# Shaping a nanobody against a helix-turn-helix protein

The surface this nanobody covers is mostly helical: a patch of alanines and leucines, bordered by polar side chains and loops with exposed backbone. It belongs to a helix-turn-helix domain protein from Gammaproteobacteria, a predicted DNA-binding transcriptional regulator.

Target sequence: MNTIGKKIREIRKQRGLTQEQLAAACCLLGFDLSRSTLAKVESQNRQVTDYEIRYFAQALKVSEGDFFINSEQK

Starting nanobody (VHH): EVQLVESGGGLVQPGGSLTLSCAASGFTDSDSGNAWYRQAPGKKRELVAAILFGNGIVYMDSVKGRFTISRDNAKNSVYLQMNSLRAEDTAVYYCARVSVRRPSDISWGQGTLVTVSS

A model of the two together, with the target as the first chain:
């Protein structure tokens, strides 16, 4: 049962972004998010709502569906 | 003291173009995210376009292909090129800036009015 928190962290690192940068991007997009709250999301100590997933997708430049892919194929 | 000042708003006919500018002053770092928001009468303020950290660019769906956000770091300015304007684009446009050092502290400009009307 994989949560999207691990996927958020993976994609954030692929983009070369710090947690502070991703939190700031979310705030700029309209999702008030602190670095500490993002850390809880990424470590699976906080749930992510459907509303919040959209902001993460925008901030990370991926589709929402990309957060639910656990194994990848071309 | 930090300030954002928008300019370039005005009255334009449908199909027309405008370029909005946002001049920033009083900021000491160069690592920032920038955005344009708009608010039409009786509606909530909504994101139009953003330049994110890592130079990722986001547009709302209704402006994609018509609006272009850009940034000139040497002039501390952010621009919104608006083409093929529609009546639905009528709003007060605000620029916003966020710093990595204080990500919850968004700076806002005073707004510039864009009216698209025949």
């Amino acid at each position: 049962m994989n949560t999207i928190g691990k996927k958020i962290r993976e994609i954030r690192k692929q983009r070369g972004l710090t947690q502070e940068q991703l939190a700031a991007a979310c705030c700029l997009l309209g999702f008030d998010l602190s670095r500490s709250t993002l850390a809880k999301v990424e470590s699976q100590n906080r749930q992510v709502t459907d509303y919040e997933i959209r902001y993460f997708a925008q901030a990370l430049k991926v589709s929402e569906g990309d957060f639910f892919i656990n194994s990848e194929q071309k | 003291e930090v300030q954002l000042v928008e300019s370039g708003g005005g009255l334009v006919q449908p199909g027309g173009s405008l370029t909005l500018s946002c001049a920033a002053s009083g900021f000491t770092d160069s690592d920032s995210g920038n955005a344009w928001y708009r608010q039409a009468p009786g509606k909530k303020r909504e994101l139009v376009a953003a330049i994110l950290f890592g130079n990722g660019i986001v547009y709302m769906d209704s402006v994609k292909g018509r609006f272009t956000i850009s940034r000139d770091n040497a002039k501390n300015s952010v621009y919104l090129q608006m083409n093929s304007l529609r009546a639905e684009d009528t709003a007060v446009y605000y620029c916003a800036r966020v710093s990595v050092r204080r990500p919850s502290d968004i700076s806002w400009g005073q707004g510039t009015l864009v009216t698209v009307s025949s």

All structures and binding changes here come from computation, and none has been measured. Residues are numbered sequentially along each chain, without an antibody numbering scheme.

At the start, the binder's three variable loops, CDR1, CDR2 and CDR3, gather around target A24, A25, L28 and L29, while its framework residue Y37 hydrogen bonds to the target backbone. Each variant makes one binder mutation in the reference, the best design so far, and is compared with it.

## CDR2 and the neighbouring loops

Q: What does L52I do in CDR2?

A: It is predicted to be neutral, so the reference stays. Leucine rests against target A25, L29 and A59, and isoleucine reaches the same residues. This nonpolar patch seems indifferent to where the side chain branches.

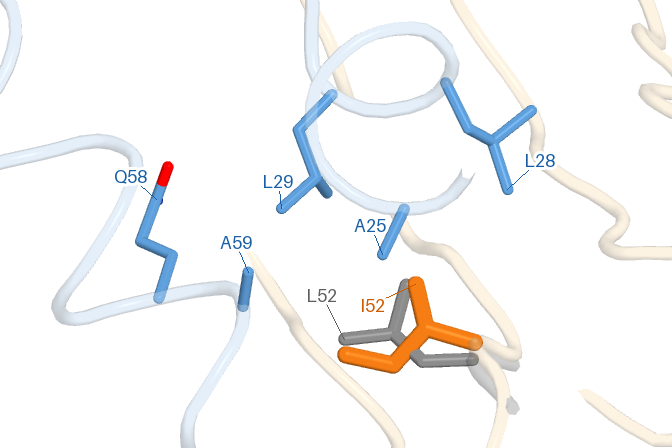
L52I beside target A25, L29 and A59, with the old side chain gray, the new one orange and target residues blue. Here and below, any dashes link polar atoms that lie close in one sampled model; a bond that most other predictions lack is treated as absent in the text.

Q: How does G33E fare in CDR1?

A: It is expected to hurt and is dropped. Glycine only grazes target L28, and with glutamate the complex cannot be modelled reliably. A charge beside a leucine may be unwelcome, or the loop may need glycine's flexibility.

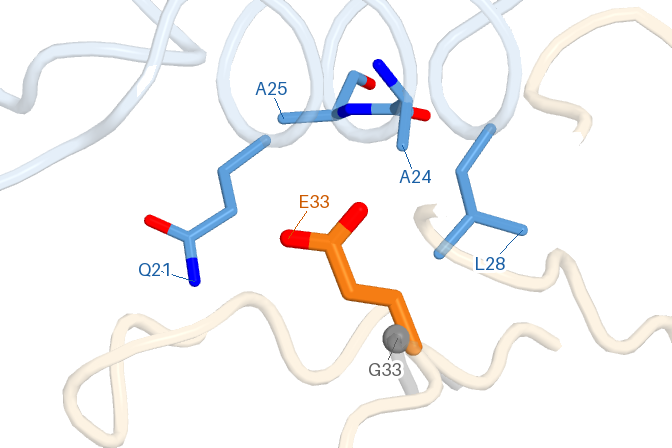
G33E with target Q21, A24, A25 and L28.

Q: What about V100N in CDR3?

A: This mutation is predicted to weaken binding, and valine stays. Valine lies against target E20 and Q21, whereas the asparagine variant has no dependable placement, leaving the cause unclear. Polar neighbours alone do not guarantee an amide good hydrogen bonds.

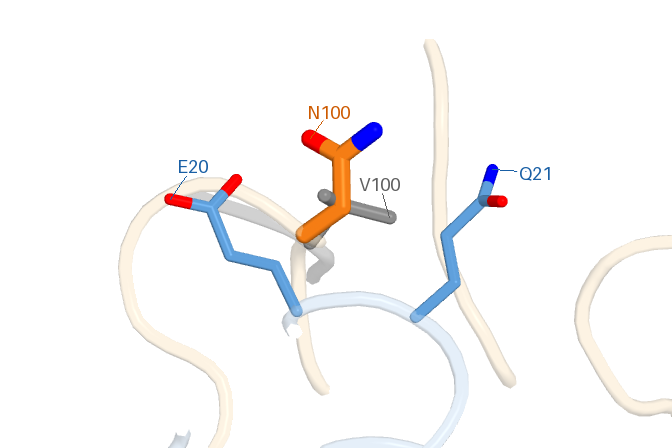
V100N next to target E20 and Q21.

Q: Does V58E in CDR2 make a difference?

A: Predicted binding is about the same, so it is not kept. Valine touches target Q58. Glutamate does too, adding contact with target L29 and a salt bridge to K61, while binder L52 loses target A25. That loss, or the cost of stripping water from the charges, may offset the gains.

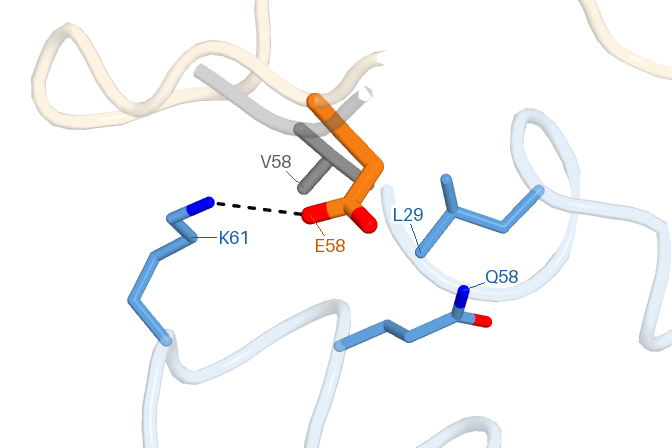
V58E among target L29, Q58 and K61.

## Around the target's alanine and leucine patch

Q: What follows from A35F in CDR1?

A: It is predicted to be strongly deleterious and is discarded. Alanine's methyl group sits against target L28, and phenylalanine yields no trustworthy bound arrangement. The ring suits leucine chemically, but there is probably no room for it.

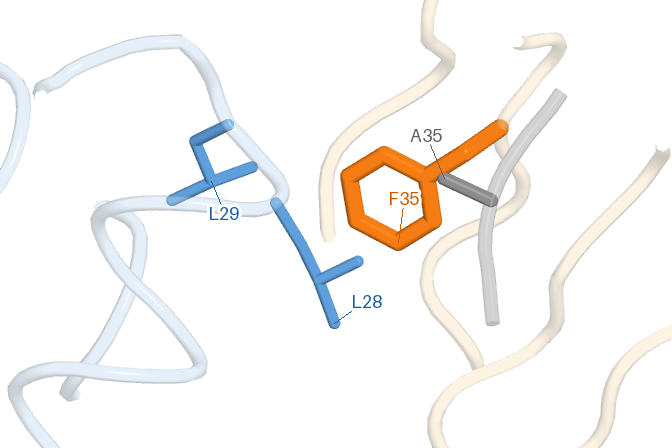
A35F beside target L28 and L29.

Q: How does the binder take L52V in CDR2?

A: The change is predicted to be neutral, and leucine remains. The shorter valine keeps target A25 and L29 but no longer reaches A59, while binder F53 picks up target A25. The A59 contact appears dispensable.

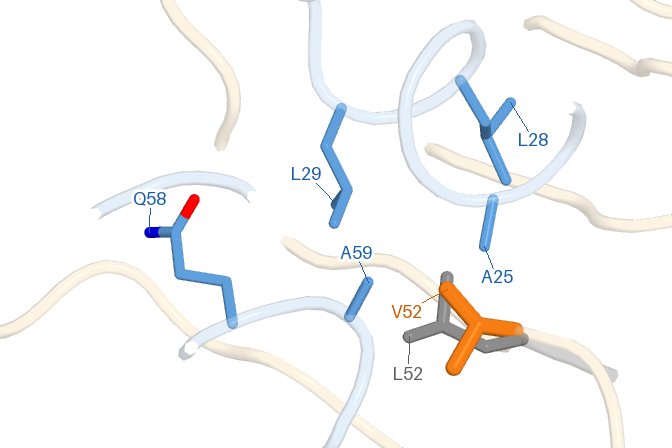
L52V with target A25, L29 and A59.

Q: What happens with A35W in CDR1?

A: Tryptophan is expected to hurt badly and is rejected. Where alanine meets target L28, the largest side chain leaves the binding geometry unresolved. As with phenylalanine, crowding is the likely cause.

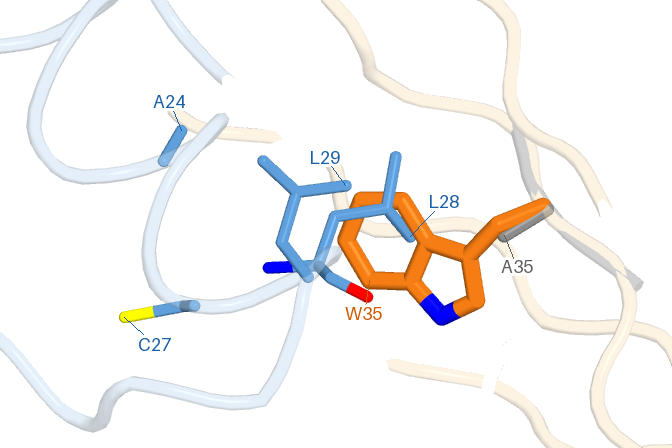
A35W laid onto the earlier design's pose, with target A24, C27, L28 and L29.

Q: And A35V at the same position?

A: It is predicted to weaken binding, though less severely than the aromatics, so alanine stays. Alanine's contact with target L28 again gives way to an uncertain complex. Together, these variants suggest a space too tight even for a small branched side chain.

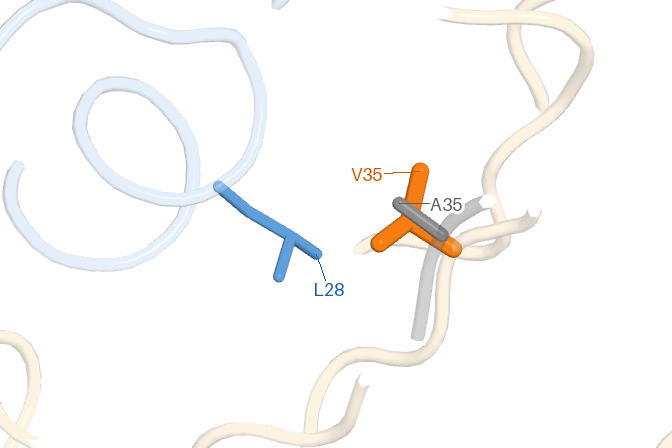
A35V next to target L28.

Q: What is the effect of S99F in CDR3?

A: Little change in binding is predicted, and the reference holds. Serine brushes target A24, while phenylalanine finds no lasting partner. Binder F53 gains target A25, and binder Y37 loses its hydrogen bond to the backbone of target L29. The new ring probably points away from the interface.

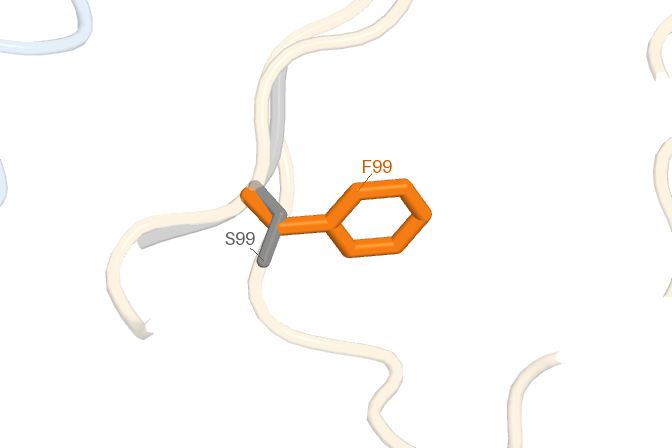
S99F, with no target residue close enough to be drawn.

Q: Where does F53L in CDR2 leave the design?

A: It is predicted to be deleterious, so phenylalanine is retained. The ring lies against target Q21 and A24, and the leucine variant cannot be placed with confidence. Both residues are hydrophobic, which suggests that the ring's breadth or flatness matters here.

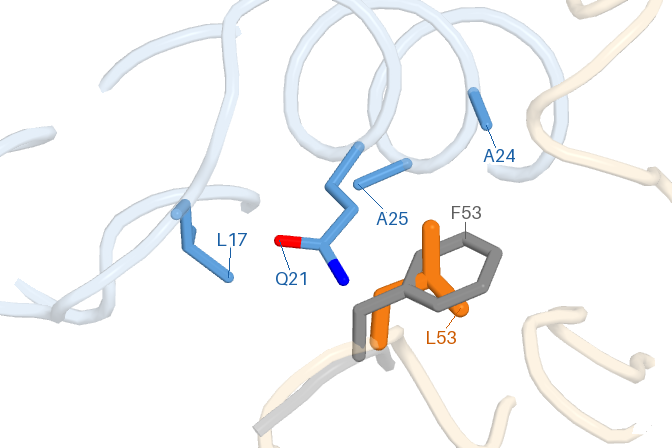
F53L with target L17, Q21, A24 and A25.

## The CDR3 side

Q: What does S104R bring to CDR3?

A: It is predicted to strengthen binding and becomes the reference. Serine scarcely reaches target C27 and D32. Arginine extends along target C27, L33 and S34 and forms a salt bridge with D32, so both length and charge plausibly contribute. Elsewhere, binder F53 gains target A25 and binder Y37 loses its bond to the target L29 backbone. Those shifts also accompany the neutral S99F, so they are unlikely to explain the gain.

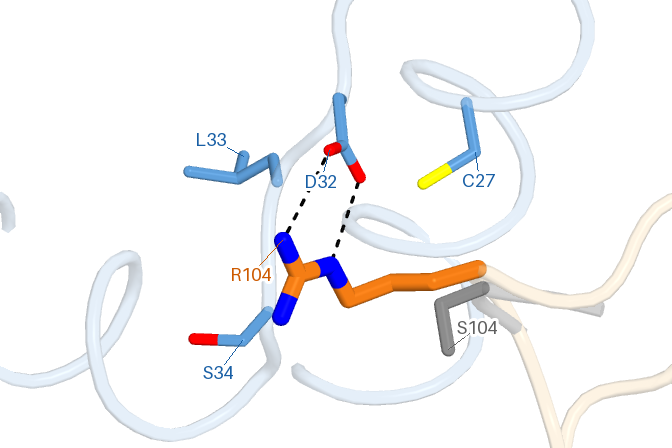
S104R beside target C27, D32, L33 and S34.

Q: With R104 in place, how does V100A in CDR3 fare?

A: It is expected to help and is carried forward. Alanine keeps valine's contacts with target E20 and Q21, and binder P103 now meets E20 as well. A smaller side chain may let the loop settle closer to the helix, which the bulkier, polar asparagine tried earlier would not allow.

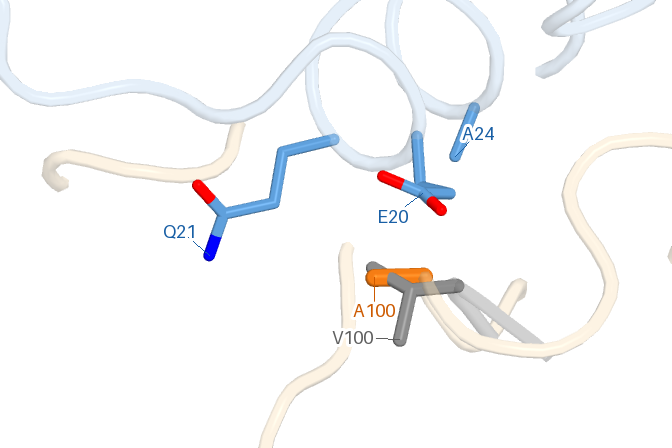
V100A with target E20, Q21 and A24.

Q: What comes of I106S in CDR3?

A: Weaker binding is predicted, and isoleucine stays. It leans on target C27, whereas serine makes no consistent contact with the target. The short, polar side chain probably leaves the fairly nonpolar cysteine less well covered.

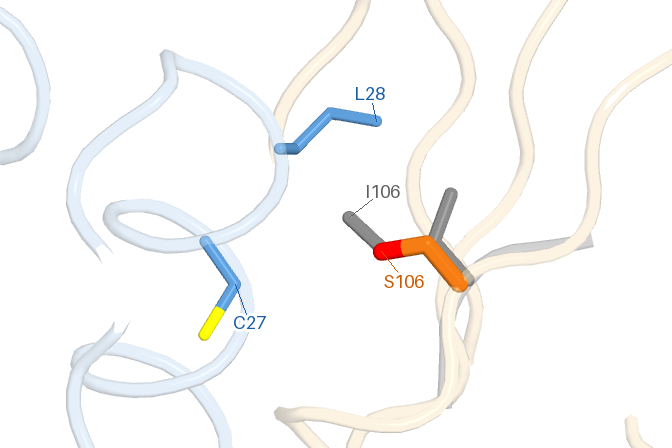
I106S next to target C27 and L28.

## The flanks of the interface

Q: Does V58I in CDR2 shift the balance?

A: It is predicted to be neutral and is not adopted. In the current reference valine touches target L29, and isoleucine reaches both L29 and Q58. As with glutamate here, extra contact brings no clear benefit, suggesting a permissive position.

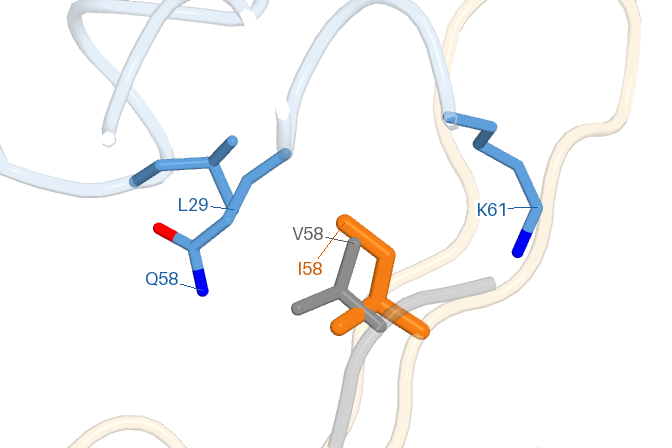
V58I among target L29, Q58 and K61.

Q: How does R104N in CDR3 compare with the reference?

A: It is expected to hurt, so arginine remains. Asparagine hydrogen bonds to target D32 and the backbone of L33, but gives up the salt bridge and the packing along target C27, L33 and S34. Uncharged hydrogen bonds apparently cannot replace that combination, though the variant does not separate charge from reach.

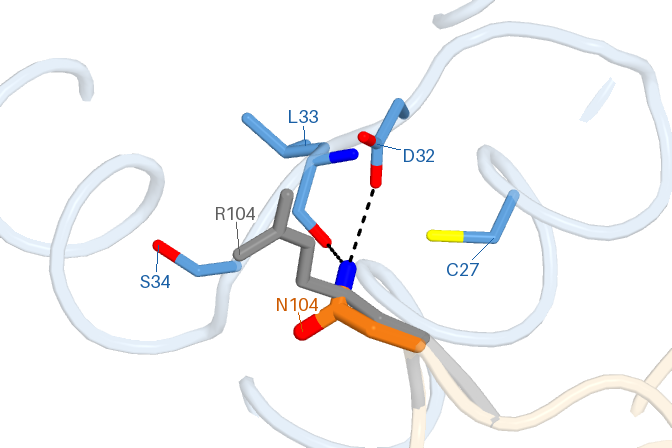
R104N beside target C27, D32, L33 and S34.

Q: What does G56I do in CDR2?

A: This mutation is predicted to be beneficial and joins R104 and A100 in the reference. Glycine makes only glancing contact with target K61, while isoleucine nestles against L60 and K61. It probably buries nonpolar surface on the leucine and on the lysine's hydrocarbon stem. Binder I106 also gains target L28, and binder V58 loses target L29.

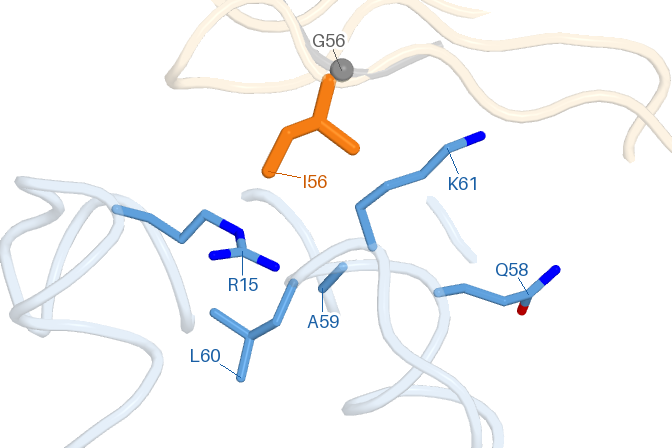
G56I with target R15, Q58, A59, L60 and K61.

Q: Does S30D in CDR1 matter?

A: Binding is expected to be essentially unchanged, and serine stays. Neither residue holds a stable contact with the target, so the added charge presumably faces water.

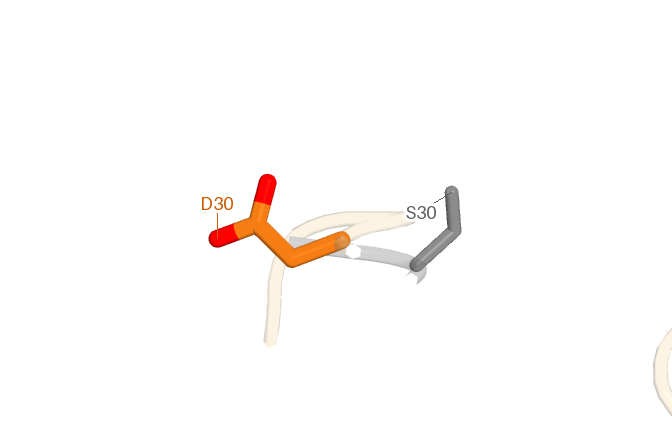
S30D, with no target residue near enough to be shown.

## The middle of the interface

Q: What is the outcome of L52R in CDR2?

A: It is predicted to weaken binding greatly and is set aside. Leucine covers target A25 and L29 in this reference, and no convincing complex emerges with arginine. Since isoleucine and valine are tolerated in the starting design, the likely problem is forcing a long, charged side chain into a nonpolar patch.

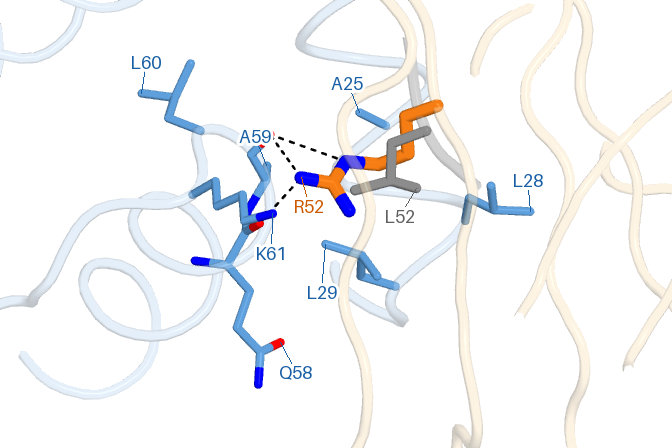
L52R with target A25, L28, L29 and the stretch from Q58 to K61.

Q: How does V98A in CDR3 turn out?

A: It is predicted to be neutral, leaving the reference as it is. Valine spans target A24 and L28, and alanine keeps only L28. Meanwhile binder L52 gains target L28 and binder A100 gains target E20, which may make up for the loss.

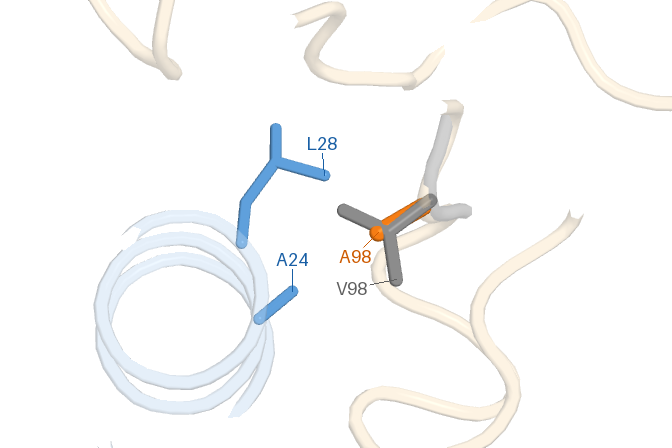
V98A next to target A24 and L28.

## The whole interface

The best design carries G56I, V100A and S104R. It is predicted to bind far better than the starting nanobody, and its interface is modelled with confidence.

Final sequence: EVQLVESGGGLVQPGGSLTLSCAASGFTDSDSGNAWYRQAPGKKRELVAAILFGNIIVYMDSVKGRFTISRDNAKNSVYLQMNSLRAEDTAVYYCARVSARRPRDISWGQGTLVTVSS

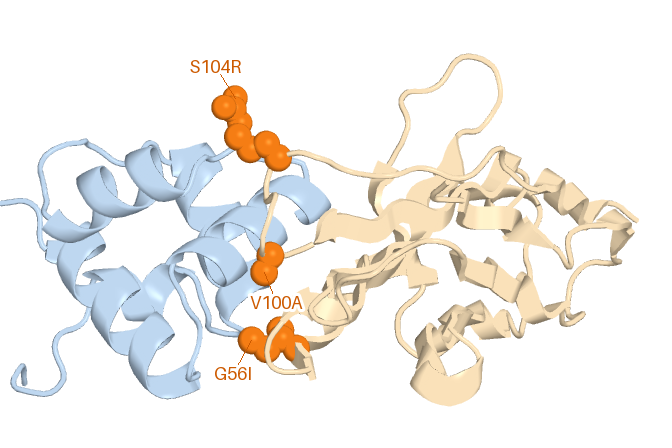
The whole final complex, with the target pale blue, the binder pale orange and the side chains of G56I, V100A and S104R as orange spheres.

The predictions favor a closely fitted, nonpolar centre over target A24, A25, L28 and L29. On the binder, that means alanine at 35, an aliphatic side chain at 52 and phenylalanine over leucine at 53, with valine or alanine at 98. Binder I106 extends this cover to target C27. Modelled hydrogen bonds surround it, though no variant tests them directly: binder Y37 to the backbone of target L28 and L29, binder D31 to target Q21, and the backbone of binder I57 to target K61.

At the edges, the predictions favor side chains matched to the local surface. Binder position 104 does best with a long, positive arginine facing target D32, position 56 with a hydrophobic isoleucine against target L60 and K61, and position 100 with a small alanine beside target Q21. Binder positions 30, 58 and 99 accept the mutations tried without a predicted gain.

The changes to avoid in the binder, by these predictions, are extra bulk at 35 and arginine at 52 above all, followed by glutamate at 33, leucine at 53, asparagine at 100 or 104, and serine at 106.